# Mutational analysis of a nanobody designed against molybdopterin-guanine dinucleotide biosynthesis protein A

The target is molybdopterin-guanine dinucleotide biosynthesis protein A from Nitrosomonadales.

Target sequence: MRATTNTEQNQAAGIIPWRVLKVNALPVFQLSVQFIDGTEGIVDMAAFLRRDCGIFESLRDAGMFSTAHIENGAVTWENGLDLAPDRMYDELQNAEVYVVR

Starting nanobody, numbered sequentially along the chain: QVQLQESGGGLVQAGGSLRLSCAASGSIENYLTMGWYRQAPGKEREFVAGINTLGDTQYADSVKGRFTISRDNAKNTVYLQMNSLKPEDTAVYYCAVVEPLGRRRRRRSQLVEQYWGQGTQVTVSS

In silico complex, binder last:
């Protein structure tokens, strides 16, 4: 139950809920993610990577994309790129799949 | 619940071509992606190519430019056209489907179900 601009009950207790616990790379530029509060979902990066995506273009390489892992509660790749987990968490509150645009 | 039927493997000389097919049947409303993996003797299974329902594709670097994945949505069938084959392409090729699990079907943080075919042998002689 959410009643404020806080992302959930965790902020009321000083807990940061958008810390990612696990990630797995899935085919066609998708990620399965699990947050420390048990929130889970799919992050679909295919559309984002198809267009001009700047420094993220290196992730079009399937080998590099498959290096996704967790550092400091965020999805990170071997080349040092990462994704902000708070946006991902917020989107997955309202959908089982977050399509990155 | 999803059944995968593969075909098209065989023996071919280097530089030749093969086309693999994989037909999916069963409860298939929620397919997320279809694709191919391969496993050579003594090696781990590796991703080859995948395609989603919107037609976006992904290829392993080792096959990019030589292999083309496509799908027929009406038949729930995925194809792998393999051109310019090399001996290092020799492997058992497995069709795979990834289905997202809705919250009502989810168990123990399992977000997807992955289904595998039985595999088809591709052998490329030099």

All structures and changes in binding reported here are computed predictions, not measurements.

## Round 1. Q to T at position 58

With Q to T at position 58 in CDR2, the predicted association of the binder with the target deteriorates. In the parent, the best design so far, Q58 hydrogen-bonds to the backbone of target V28 and lies against target V28, F29 and A62. The variant cannot be placed reliably on the target, possibly because threonine is too short to reach that backbone. Q58 is retained.

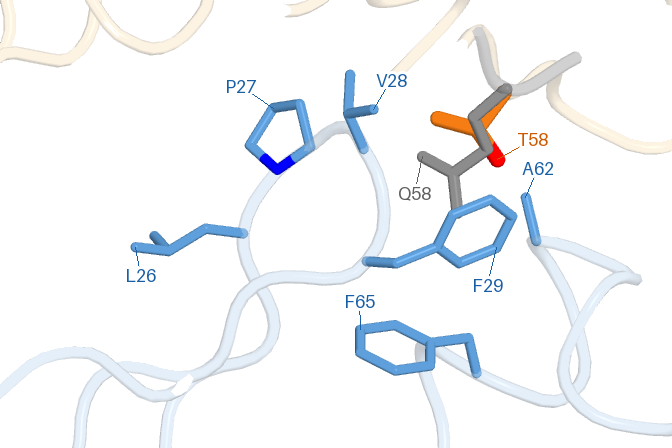
Q to T at binder position 58, with the old side chain in gray, the new one in orange and target residues, including V28, F29 and A62, in blue. Here and below, any dashes link polar atoms that lie close in one sampled model; the text counts only contacts that most of the models share.

## Round 2. R to E at position 106

For the binder in complex with the target, R to E at position 106 in CDR3 is predicted to reduce affinity. The parent's R106 forms a salt bridge with target E40, whereas the variant has no well-defined binding mode. Placing a negative charge beside an acidic residue probably causes repulsion, and the mutation is dropped.

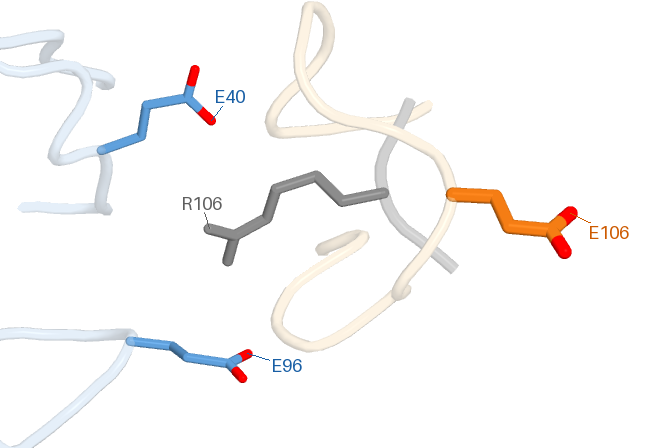
R to E at binder position 106, with the variant overlaid on the parent's pose near target E40 and E96.

## Round 3. G to N at position 50

Carrying G to N at position 50 in CDR2, the binder forms a modelled interaction that is weaker than the parent's. Binder G50 only grazes target V28, and the asparagine variant yields no dependable complex. Glycine has no side chain, so one explanation is that asparagine needs more room than the site offers. The parent is unchanged.

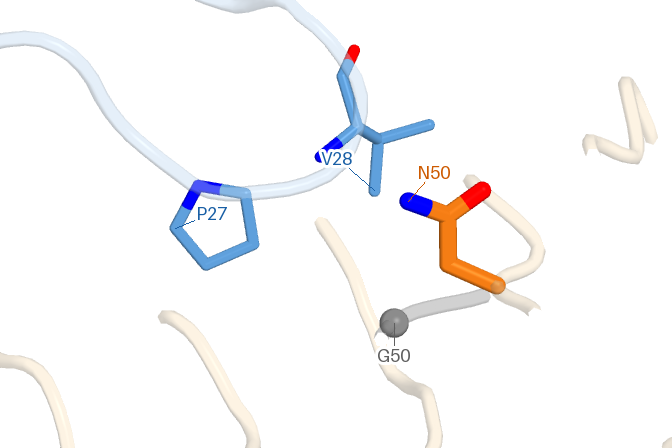
G to N at binder position 50, shown with target P27 and V28.

## Round 4. G to S at position 50

The variant assessed here has G to S at position 50, and its predicted binding is weaker than the parent's. The light contact of G50 with target V28 again gives way to an uncertain placement. That even serine is disfavored suggests a need for glycine's minimal size or its backbone freedom. G50 stays.

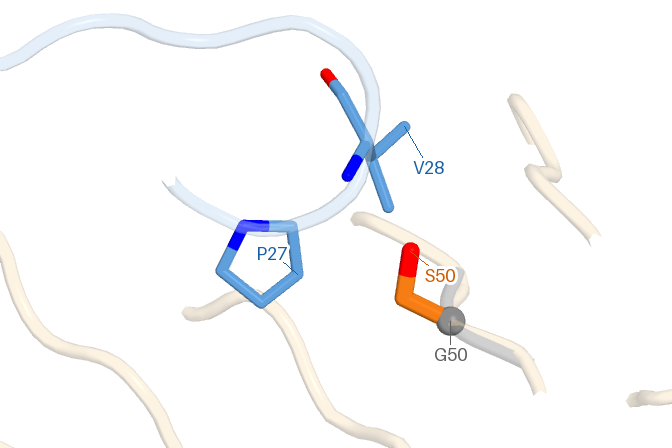
G to S at binder position 50, with the variant superimposed on the parent's pose beside target P27 and V28.

## Round 5. P to L at position 100

Introducing P to L at position 100 in CDR3 greatly increases the binder's predicted affinity. P100 makes no persistent contact with the target, whereas L100 rests against target I42. Binder L32 in CDR1 also gains contact with I42, while binder Q58 loses its contact with target A62.

The leucines appear to form a hydrophobic cluster around I42, which would shield nonpolar surface from water. Removing proline's backbone constraint may also help the loop settle. This variant becomes the parent.

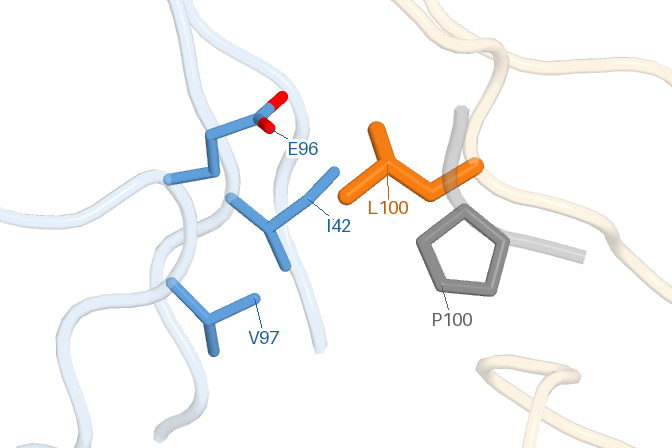
P to L at binder position 100, shown with target I42, E96 and V97.

## Round 6. V to L at position 112

When V to L at position 112 is placed in CDR3, predicted affinity for the target falls. Both side chains contact target L26, and the variant adds contacts from binder F47 to target P27 and from binder Q58 to target A62. These contacts do not explain the decline. V112 is retained.

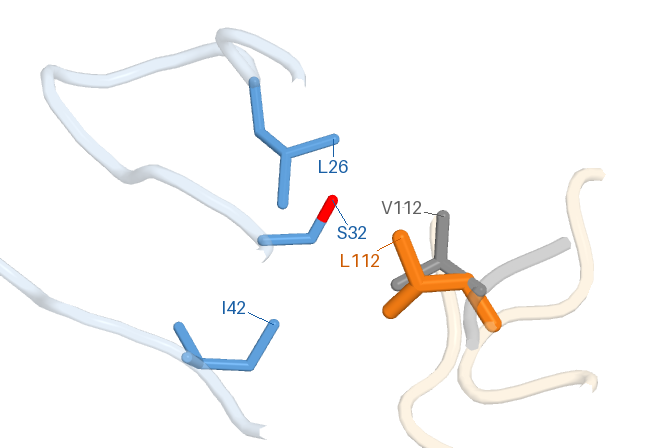
V to L at binder position 112, shown with target L26, S32 and I42.

## Round 7. L to P at position 54 and L to F at position 111

With L to P at position 54 in CDR2 and L to F at position 111 in CDR3, the modelled association seems to hold. Binder residue 54 only brushes target D44 in either form. Binder L111 covers target E40, G41 and I42, while F111 keeps E40 and G41 and exchanges I42 for target S32 and V33. The ring may be an equivalent cover for this surface, although opposing effects of the two mutations cannot be excluded. Neither is carried forward.

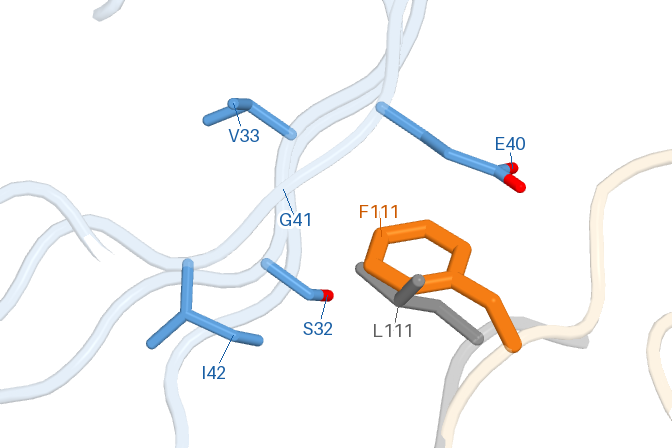
L to F at binder position 111, shown with target S32, V33, E40, G41 and I42.

## Round 8. N to S at position 52

In the computed complex, N to S at position 52 in CDR2 is an affinity-enhancing mutation. Both residues sit against target V28, and the only new feature is that binder D56 approaches the like-charged target D44, which would ordinarily be unfavorable. The contacts therefore leave the gain unexplained, though the smaller serine may fit more easily beside V28. The variant becomes the parent.

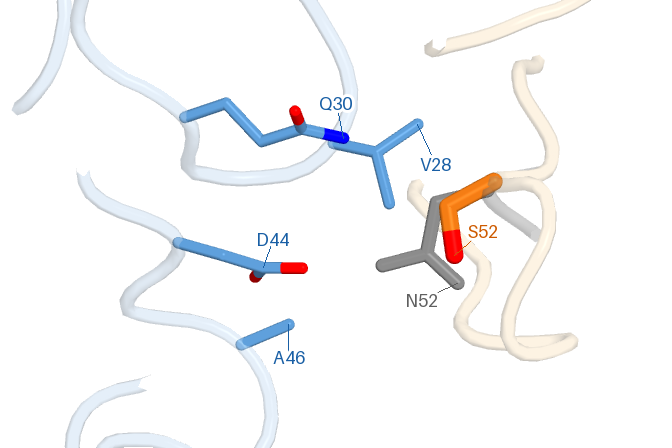
N to S at binder position 52, shown with target V28, Q30, D44 and A46.

## Round 9. Q to S at position 110 and Q to Y at position 114

Carrying Q to S at position 110 and Q to Y at position 114, both in CDR3, the binder is predicted to interact more strongly than the parent. Binder residue 110 has no sustained target contact before or after. Q114 has none either, but Y114 reaches the edge of target L26 and P27. An aromatic ring plausibly suits these nonpolar residues, although the contact is marginal and neither mutation is tested alone. Both pass into the new parent.

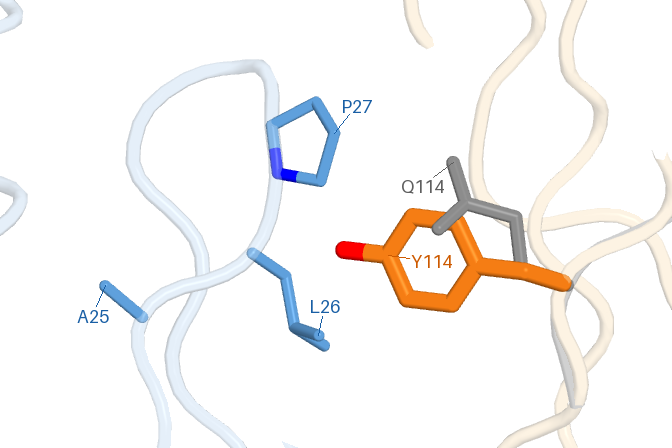
Q to Y at binder position 114, shown with target A25, L26 and P27.

## Round 10. L to S at position 111

For the variant with L to S at position 111, computed binding is weaker than that of the parent. Binder L111 spans target S32, E40, G41 and I42, whereas S111 offers only a hydrogen bond to S32. Binder T33 also loses contact with target P27. The new hydrogen bond apparently cannot replace the surface that leucine buries, and L111 is kept.

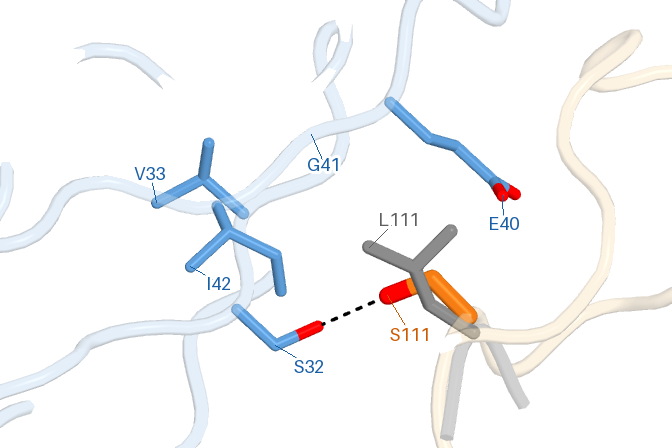
L to S at binder position 111, shown with target S32, E40, G41 and I42.

## Round 11. L to T at position 100

Introducing L to T at position 100 decreases the binder's expected affinity. Where L100 sits firmly against target I42, the shorter, more polar threonine scarcely reaches it. Binder R106 also loses its salt bridges to target E40 and E96, and binder L111 loses contact with target S32. This suggests that L100, which is retained, both covers I42 and helps position the rest of CDR3.

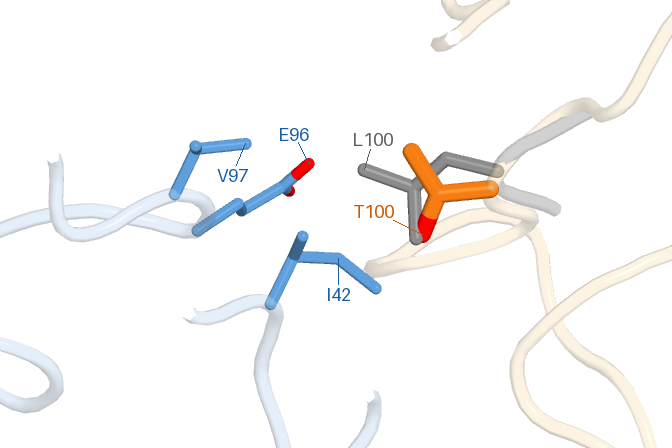
L to T at binder position 100, shown with target I42, E96 and V97.

## Round 12. D to I at position 56 and S to I at position 109

When D to I at position 56 in CDR2 is combined with S to I at position 109 in CDR3, predicted affinity falls sharply. Binder D56 contacts target A46 and forms a salt bridge with target R50, despite lying near target D44. I56 lies against target V28, A46 and R50 but cannot pair with the arginine's charge. Binder S109 makes a backbone hydrogen bond to target K22, while I109 has no lasting contact. Either lost polar interaction could contribute, and both mutations are discarded.

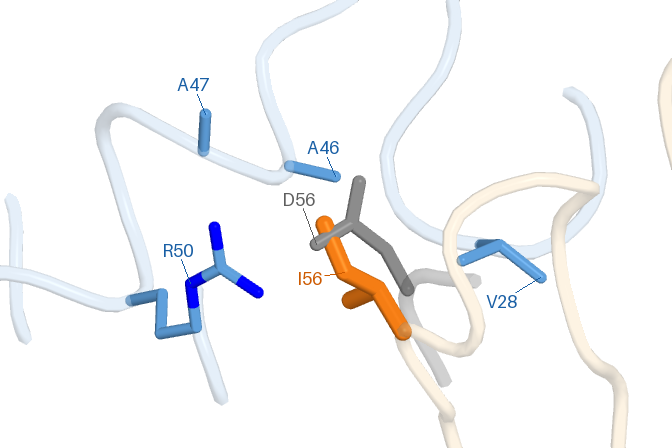
D to I at binder position 56, shown with target V28, A46, A47 and R50.

## Round 13. Y to F at position 114

With Y to F at position 114, the predicted association with the target appears to hold. F114 meets target L26 and P27 more fully than Y114 does, while binder T33 loses contact with P27. These changes may offset each other, and the tyrosine hydroxyl seems dispensable. The parent keeps Y114.

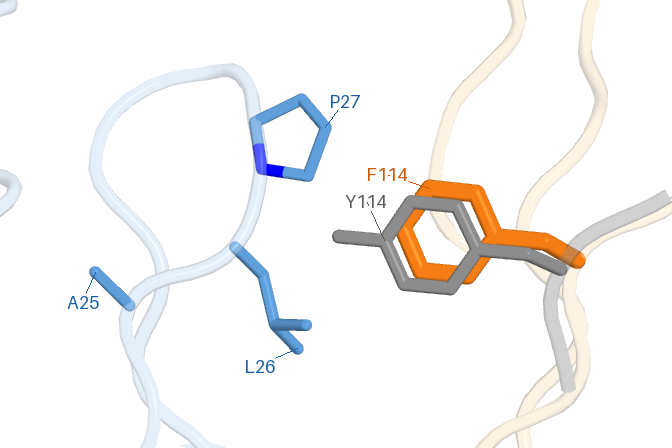
Y to F at binder position 114, shown with target A25, L26 and P27.

## Round 14. G to H at position 50

For the modelled complex, G to H at position 50 is a strongly affinity-reducing mutation. G50 skims target V28, whereas H50 presses against target P27. A close approach between binder D61 and target D61 also disappears. Both changes might look helpful, so the contacts alone do not account for the loss. Together with the asparagine and serine results, it suggests that a side chain here disturbs how the binder seats on the target. G50 is retained.

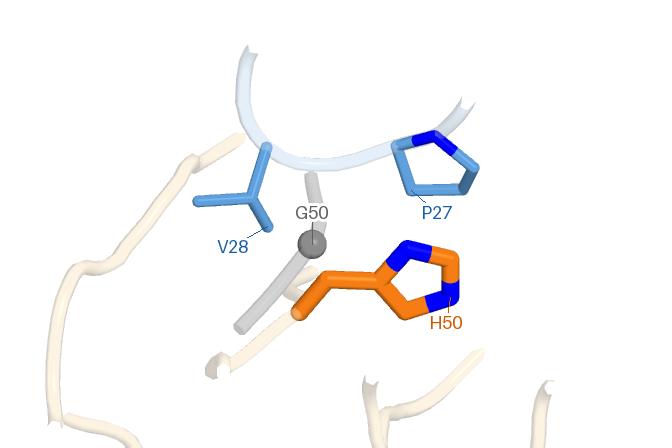
G to H at binder position 50, shown with target P27 and V28.

## Round 15. R to L at position 106

Carrying R to L at position 106, the binder forms an interaction predicted to roughly match the parent's. The salt bridges from R106 to target E40 and E96 vanish, L106 finds no stable partner, and binder L111 loses contact with target S32. However, binder R103 gains hydrogen bonds to the backbone of target E40, L92 and A95, which may compensate.

The decline in round 2, although on an earlier parent, thus more likely reflects the added negative charge than the missing arginine. The parent keeps R106.

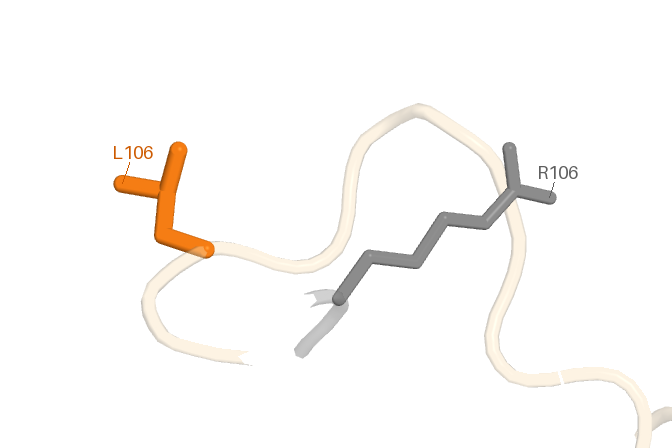
R to L at binder position 106, with the parent overlaid on the variant's pose and no target residue near enough to be drawn.

## Round 16. S to N at position 109

The variant with S to N at position 109 has computed binding on par with the parent's. The backbone hydrogen bond from binder S109 to target K22 gives way to a glancing contact, so that bond appears to contribute little. This points toward position 56 as the source of the loss in round 12, but a specific penalty for isoleucine at position 109 remains possible. The mutation is not adopted.

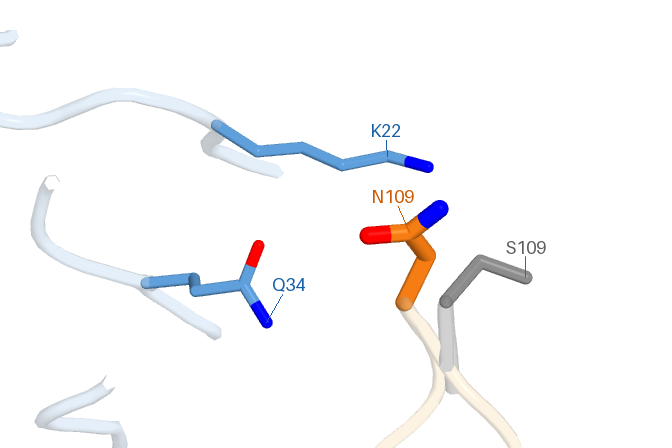
S to N at binder position 109, shown with target K22 and Q34.

## Final design

The best design is the parent established in round 9, which is predicted to bind far better than the starting nanobody. It carries N to S at position 52, P to L at position 100, Q to S at position 110 and Q to Y at position 114.

Final sequence: QVQLQESGGGLVQAGGSLRLSCAASGSIENYLTMGWYRQAPGKEREFVAGISTLGDTQYADSVKGRFTISRDNAKNTVYLQMNSLKPEDTAVYYCAVVELLGRRRRRRSSLVEYYWGQGTQVTVSS

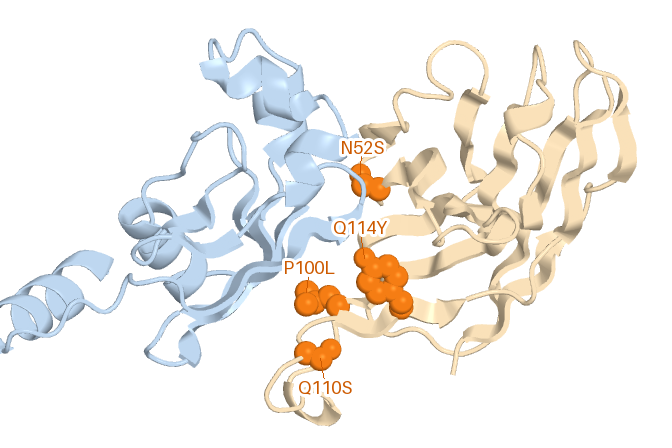
The whole final complex, with the target in pale blue, the binder in pale orange and the side chains that differ from the start as orange spheres.

## What the target favors in a binder

The predictions favor hydrophobic coverage of target I42 by binder L32, L100 and L111. Leucine outperforms proline and threonine at position 100. Position 111 appears to need a large nonpolar side chain, with phenylalanine tolerated in a paired mutation.

Target L26, P27 and V28 form another nonpolar patch, met by binder T33, F47, S52, V98 and V112. Around it, fit seems to matter more than added bulk: the predictions prefer glycine at position 50, serine over asparagine at 52, valine over leucine at 112, and a glutamine at 58 that reaches the target backbone. Tyrosine and phenylalanine serve about equally at 114, although tyrosine's benefit is seen only together with S110.

Among charged residues, binder D56 pairs with target R50 and is probably worth preserving, while position 106, near target E40 and E96, accepts arginine or leucine. The predictions argue against glutamate at 106, a side chain at 50, threonine at 58, small polar residues at 100 or 111, and isoleucines placed together at 56 and 109.